# Fitting a Minibinder to an Acidic Surface of CheW

A surface that mixes carboxylates with hydrophobic side chains poses two problems at once: a binder must cover the nonpolar groups while leaving the charges access to water or a polar partner. The chemotaxis protein CheW from Halorubrum presents such a site to a 91-residue minibinder.

Target sequence: MAEPLGELLEFRLGGERYCLDIAYVDEIVTTTDIRSIPNAPDHVTGVTDLRGRTTTVVDPGVVLDVDDERDRTHIVVLDDEELTDTEGTVGWLVEDVRQVITASEDDVDRTPAMDDTPVAGVISNDSEFVVQLDPRTVAT

Starting binder: GKRYRRVRFKNPLFQRFYDGVIDAIEDPERYGFSERERRRLLSQAEIFLGAARRPRNHKAAERVLRRIARRFPQVADFIEEFIREWRRATQ

Computed backbone of the complex, before any changes:
């Protein structure tokens, strides 16, 4: 009998459907001023201040090579306690936040591990699929 | 380059796709992949292999193949040939 995966926050990157376990999400905010960092990796958009907390803003669409010119309207701020390898708070720059979905293990397909990827699995529940990401592999 | 422990797929079409991608990644001097490009290709390949397991996703899975061919010219010829095989198998 398949166990539920819990709640997943759905968002868009490159016009496509992605999600992450909501346990990794601290808050969701509207995109604000982001100050670029000289010589930062291309997936690090910059830093912003969210109520006195410096937040490093990462664009996972760049990491996945699915970025385009679509507006990034939200920052998904990740839970520091779940991501112990990072220095400070990290936020994901996304096109929008859609909904919270639920899925069971029966709905998820994983390939045998291709280490080095942020893809945790593919969830099928309609005529489309949603790609589940593991933020622990994107933060670096 | 990094050497991957190869995974076996029961579906020979998935095996061919997987082997072709891993072959290209294991020889970055021949194919010209940077480490960043390698990780991006692997991410897209994992998405395809996950989606392709379900027939309802086959059209969407083909769009992933087309993205791979467009974004990674180093493997475009292989991927285009694979798309032809994919279409024959999923019709």
């Amino acid at each position: 009998m398949a166990e539920p995966l819990g709640e997943l926050l759905e968002f868009r990157l490159g016009g496509e459907r992605y999600c992450l376990d909501i346990a990794y999400v601290d808050e969701i905010v509207t995109t604000t001023d982001i100050r670029s960092i000289p010589n930062a990796p291309d997936h690090v958009t910059g830093v912003t201040d969210l109520r006195g907390r410096t937040t490093t803003v990462v664009d996972p669409g760049v990491v996945l090579d699915v970025d385009d010119e679509r507006d990034r309207t939200h920052i998904v701020v990740l839970d520091d306690e779940e991501l112990t390898d990072t220095e400070g708070t990290v936020g994901w720059l996304v096109e929008d936040v859609r909904q919270v979905i639920t899925a069971s293990e029966d709905d998820v397909d994983r390939t045998p591990a291709m280490d080095d990827t942020p893809v945790a699995g593919v969830i099928s529940n309609d005529s489309e699929f949603v790609v589940q990401l593991d933020p622990r592999t994107v933060a670096t | 380059g990094k050497r991957y422990r190869r995974v076996r797929f029961k579906n020979p079409l998935f095996q061919r796709f997987y082997d072709g991608v891993i072959d290209a990644i294991e020889d970055p001097e021949r194919y010209g992949f940077s480490e960043r490009e390698r990780r991006r290709l692997l991410s897209q390949a994992e998405i395809f292999l996950g989606a392709a397991r379900r027939p309802r996703n086959h059209k969407a899975a083909e769009r992933v193949l087309r993205r791979i061919a467009r974004r990674f010219p180093q493997v475009a010829d292989f991927i285009e040939e694979f798309i032809r095989e994919w279409r024959r198998a999923t019709q």

All structures and outcomes here are computed, and none has been confirmed by experiment. Each mutant is made from, and compared with, the best design so far, called the reference. Residues belong to the binder unless marked as the target's.

## Mutant 1

The mutations are G to L at position 50 and N to F at position 57. G50, in helix 2, grazes target D109, T111 and V122; N57, in helix 3, hydrogen-bonds to target S124 and rests against target F129.

This mutant is predicted to bind far less well than the reference. Both new side chains pack against the target, but the hydrogen bond disappears, a loss that extra packing may not repay.

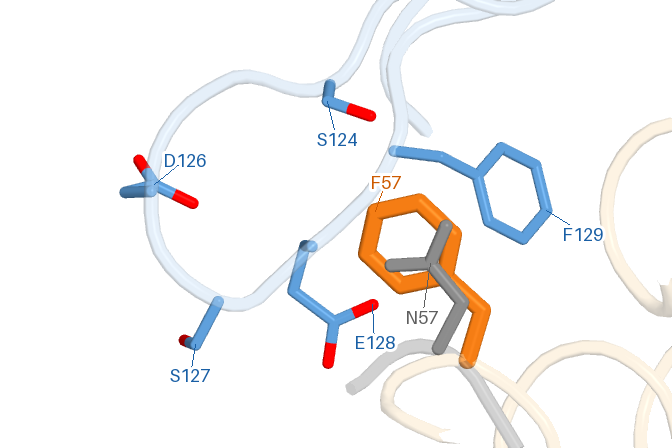
N to F at position 57 (old side chain gray, new orange), with target S124, E128 and F129 in blue. Dashes in these pictures mark polar contacts in a single prediction; the text goes by what most predictions agree on, which may be fewer bonds.

## Mutant 2

R to H at position 53 accompanies R to L at position 54. R53, in helix 2, touches target D109; R54, in the following loop, forms a salt bridge with it and hydrogen-bonds to the backbone of target D106.

The computed standing is far below the reference. H53 hydrogen-bonds to target D109, but L54 loses both polar links. Removing two positive charges probably suits this acidic patch poorly.

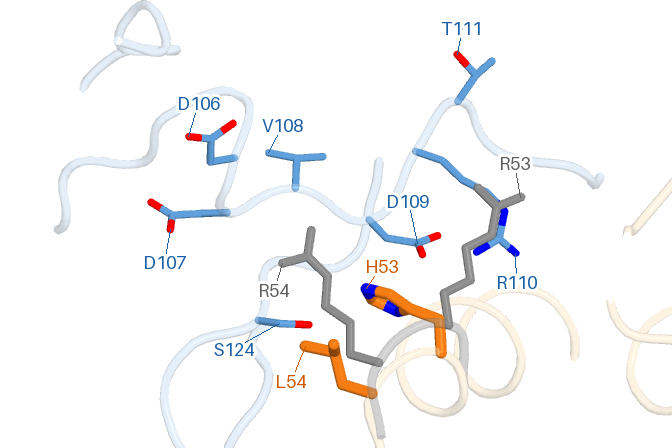
R to H at position 53 and R to L at position 54, with target D106 and D109.

## Mutant 3

A to I at position 51 enlarges a helix 2 side chain lying against target F129.

With this mutation, predicted affinity falls sharply. No reliable binding arrangement emerges, so crowding by the branched side chain is only a conjecture.

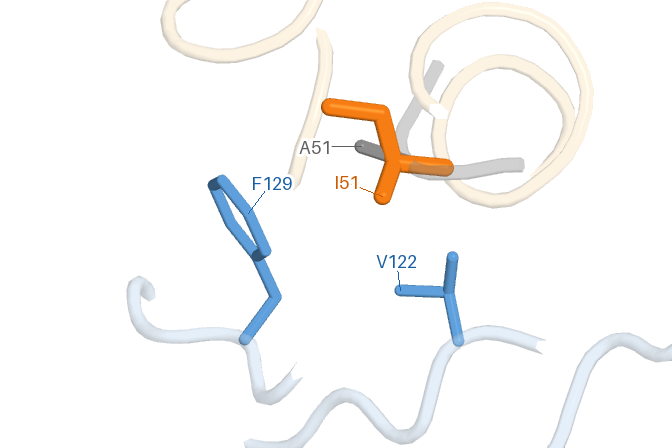
A to I at position 51, with target V122 and F129.

## Mutant 4

A to I at position 51, beside target F129, is now paired with F to R at position 72, a loop residue that brushes target D65.

The binder is predicted to underperform the reference by a wide margin. I51 contacts target V122 and F129, and R72 pairs with target D65, but I47 loses target F129. Bulk at position 51 may disrupt neighboring packing.

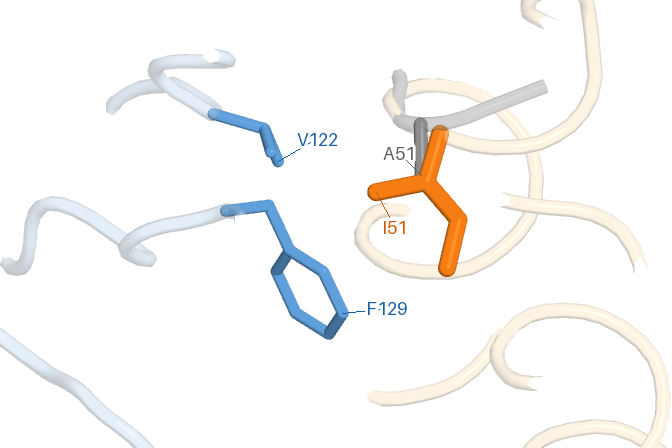
A to I at position 51, alongside target V122 and F129.

## Mutant 5

A to G at position 60 removes a helix 3 methyl group that touches target F129.

In the predicted ranking, this mutant outperforms the reference and replaces it. G60 scarcely reaches the ring. The contacts do not explain the gain, though the extra room may let nearby residues settle.

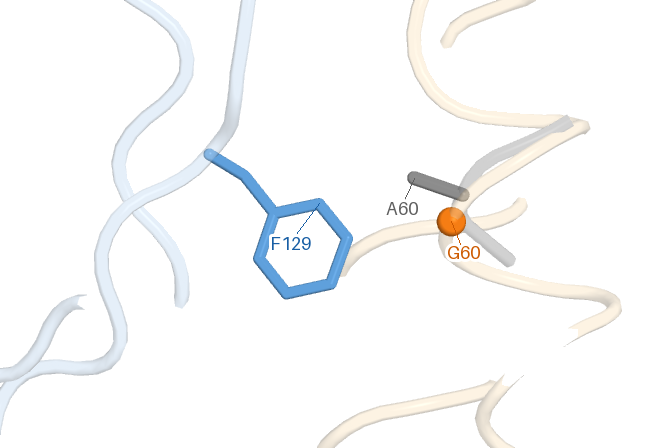
A to G at position 60, with target F129.

## Mutant 6

S to A at position 43 removes a hydroxyl from helix 2, in faint contact with target L64, T117, P118 and V119.

Modelled affinity holds about steady, and serine stays. Alanine makes the same marginal contacts, suggesting that the hydroxyl contributes little.

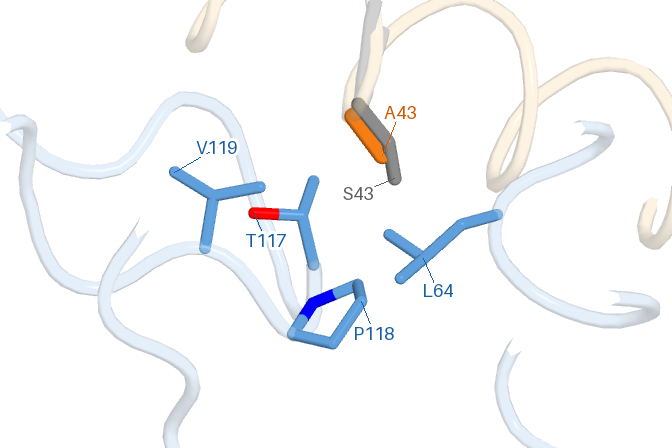
S to A at position 43, with target L64, T117, P118 and V119.

## Mutant 7

N to F at position 57 is made alone, replacing the amide that hydrogen-bonds to target S124 beside target F129.

This binder is expected to bind much more weakly than the reference. Its placement is uncertain, but the result supports a need for a compact polar residue here.

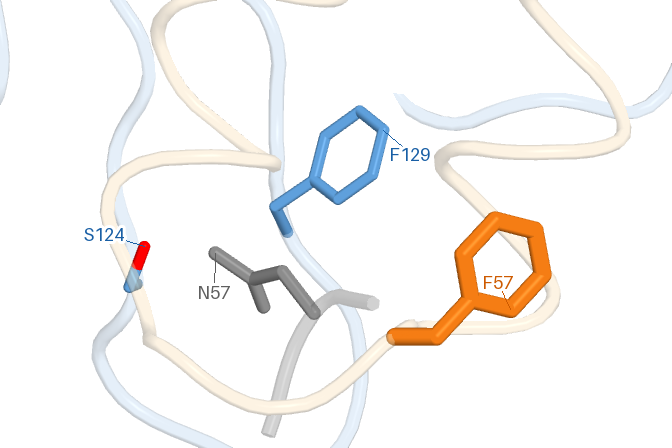
N to F at position 57, overlaid on the earlier design's pose, with target S124 and F129.

## Mutant 8

G to S at position 50 adds a small side chain where glycine skims target D109, T111 and V122.

Its computed standing roughly matches the reference, which keeps glycine. S50 packs against target D109 and V122 and hydrogen-bonds to target T111. These bonds may merely repay the cost of stripping water from the hydroxyl.

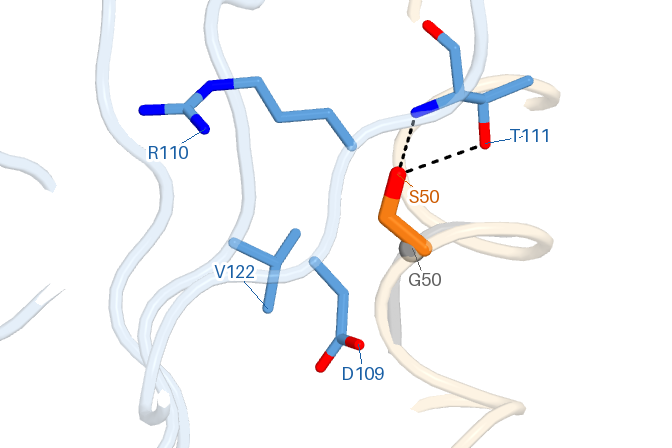
G to S at position 50, with target D109, T111 and V122.

## Mutant 9

R to I at position 53 replaces an arginine that, in the current reference, both touches target D109 and forms a salt bridge with it.

The mutation lowers predicted affinity. Isoleucine preserves the packing without the bridge, which points to charge as the useful property.

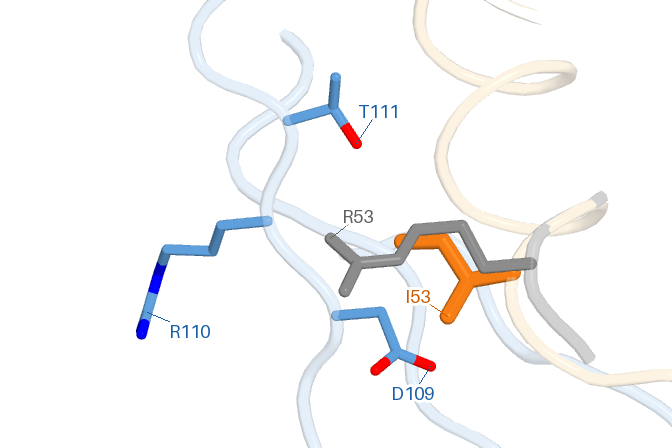
R to I at position 53, with target D109, R110 and T111.

## Mutant 10

S to A at position 43 returns with R to K at position 71. S43 lies loosely by target P118; R71, in helix 3, pairs with target D65 and hydrogen-bonds to the backbone of target D67.

The binder is predicted to outperform the reference, and both mutations are carried forward. A43 packs against target P118, R40 gains target V63, and K71 retains only packing with target D65. Since alanine alone is neutral, lysine appears to contribute, independently or in combination.

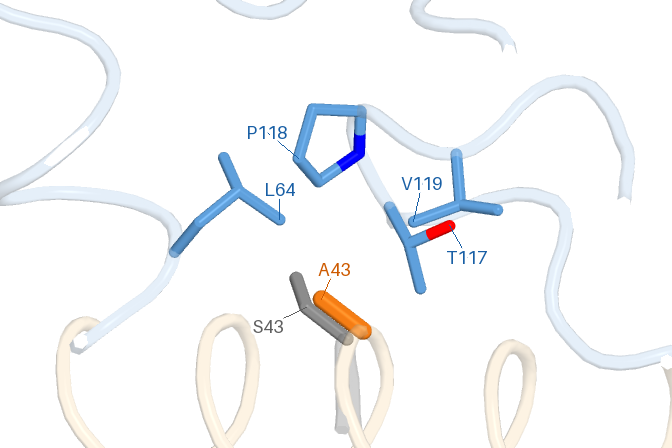
S to A at position 43, alongside target L64, T117, P118 and V119.

## Mutant 11

Helix 2 receives R to K at position 40 and A to P at position 51. R40 forms a salt bridge with target D42 and lies against target V62 and V63; A51 touches target F129.

The pair ranks far below the reference in predicted binding. K40 trades those contacts for target D65, while P51 touches target D109, V122 and F129. The lost bridge or proline's disruption of helical hydrogen bonding could be responsible.

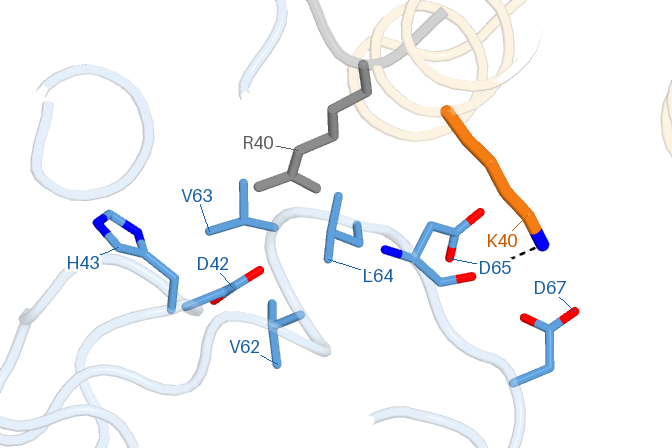
R to K at position 40, with target D42, V62, V63 and D65.

## Mutant 12

R to L at position 39 joins L to Y at position 49, both in helix 2. R39 grazes target D116 and T117, and L49 contacts target M114.

Together they reduce computed affinity steeply. L39 hardly reaches target D116, and Y49 meets target T111 instead of the methionine. Lost hydrophobic packing and reduced positive charge are both plausible causes.

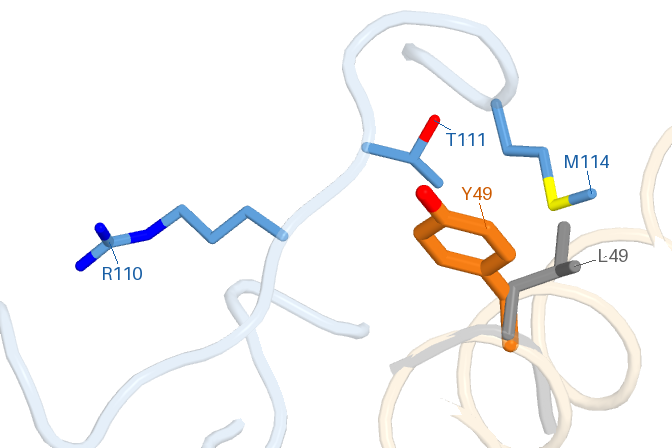
L to Y at position 49, with target T111 and M114.

## Mutant 13

The mutations are R to T at position 40 and A to N at position 43. R40 engages target D42, V62 and V63; A43 touches target P118.

This binder is predicted to fall far short of the reference. T40 contacts only target D65. N43 hydrogen-bonds to target T117 while E46 loses that bond, so competition may compound the missing salt bridge.

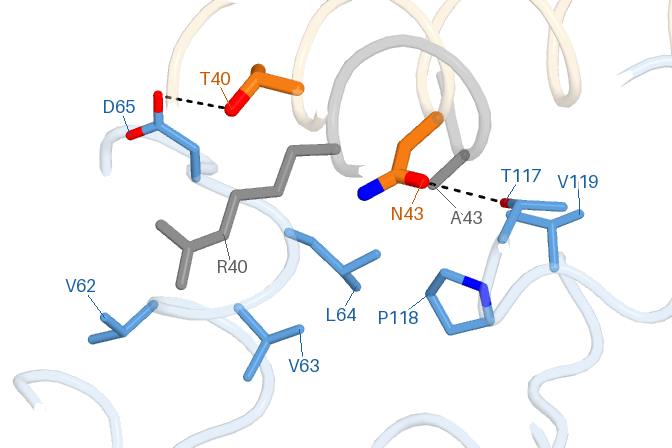
R to T at position 40 and A to N at position 43, with target D65, T117 and P118.

## Mutant 14

G to R at position 50 puts a long cation where glycine lightly touches target D109 and V122.

Its modelled standing is below the reference. R50 packs broadly and hydrogen-bonds to the backbone of target A120, but E46 switches its hydrogen bond from target T117 to the backbone of target A113. Unlike serine, arginine may be large enough to displace useful interactions.

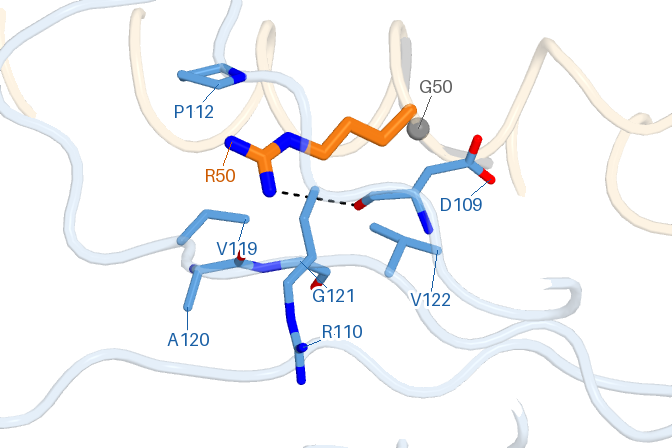
G to R at position 50, with target D109, R110, A120 and V122.

## Mutant 15

E to Q at position 37 accompanies E to L at position 46 in helix 2. E37 has no consistent target partner, whereas E46 hydrogen-bonds to target T117 and contacts target M114 and V119.

With these mutations, predicted affinity drops greatly. The binder shifts, and L46 only brushes target V119. Loss of an E46 anchor is the likelier cause, although neither mutation is tested alone.

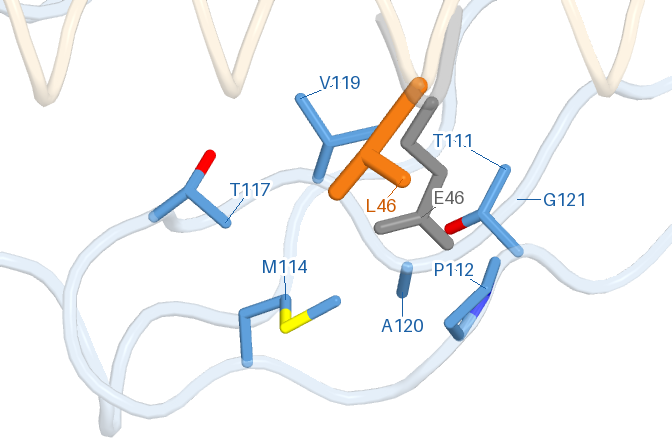
E to L at position 46, with target M114, T117 and V119.

## Mutant 16

R to K at position 36 and R to L at position 40 replace both helix 2 arginines that pair with target D42.

The binder is expected to underperform the reference. K36 makes no lasting contact, and L40 lies against target L64 and D65. That packing apparently cannot replace the salt bridges.

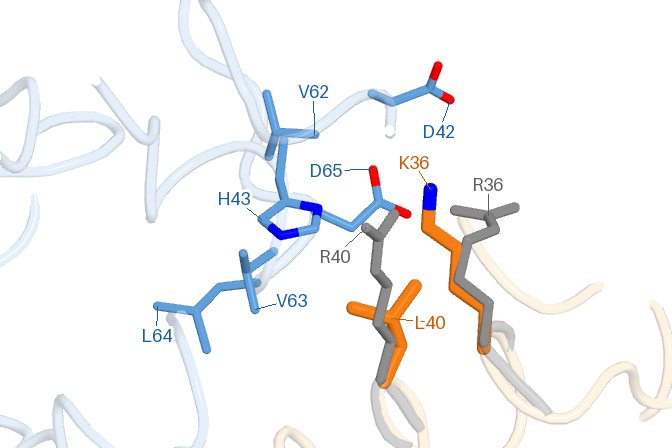
R to K at position 36 and R to L at position 40, with target D42, L64 and D65.

## Mutant 17

A to V at position 61 enlarges a helix 3 residue just within reach of target F129.

The predicted standing is about level with the reference, so alanine remains. Valine packs against the ring, but this added contact seems to offer little.

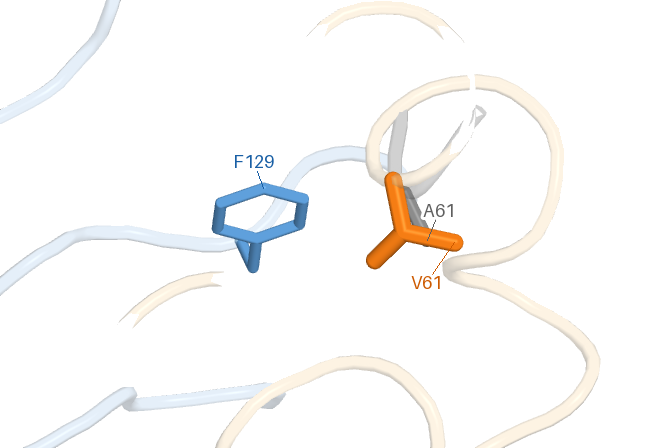
A to V at position 61, with target F129.

## Mutant 18

F to L at position 72 shrinks the loop residue that grazes target D65.

Computed affinity falls. L72 has no persistent target contact, R40 loses target V62 and V63, and A43 loses target P118. Phenylalanine may therefore support the interface indirectly, through the binder's own fold.

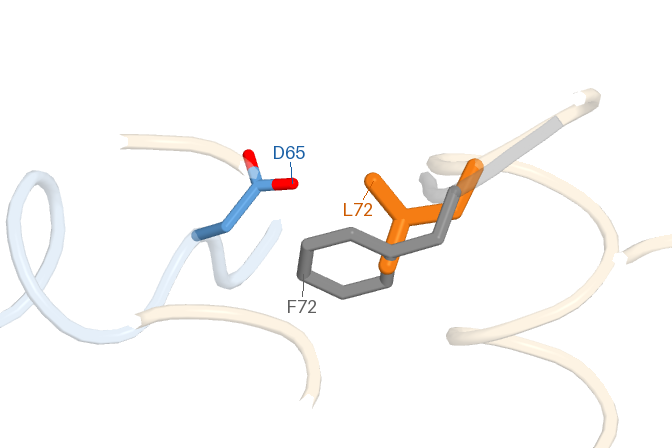
F to L at position 72, with target D65.

## What the target asks of a binder

The best design is mutant 10, predicted to bind far better than the start. It carries S to A at position 43, A to G at position 60 and R to K at position 71.

Final binder: GKRYRRVRFKNPLFQRFYDGVIDAIEDPERYGFSERERRRLLAQAEIFLGAARRPRNHKGAERVLRRIARKFPQVADFIEEFIREWRRATQ

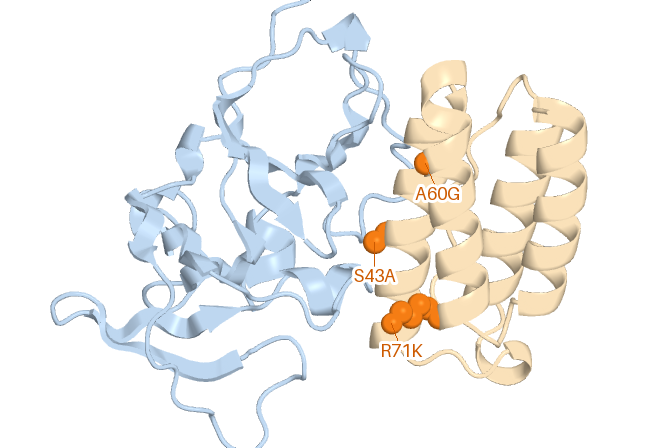
The final complex, with the target pale blue, the binder pale orange and side chains that differ from the start as orange spheres.

The predictions favor a hydrophobic center bordered by positive charge. Y18, L42, A45 and L49 cover target M114, while I47 meets target V119, F129 and V131. Arginines at positions 36 and 40 pair with target D42, and those at 53 and 54 with target D109. The models also favor glutamate at 46 and asparagine at 57, hydrogen-bonded to target T117 and S124 respectively. Several of these preferences rest on paired mutations or contacts alone.

Small residues are favored at close approaches: alanine at 51, glycine at 60, glycine or serine at 50, and alanine at 43 when paired with lysine at 71. The predictions argue against adding bulk at 50 or 51, replacing F72, or trading salt bridges and hydrogen bonds for nonpolar contact.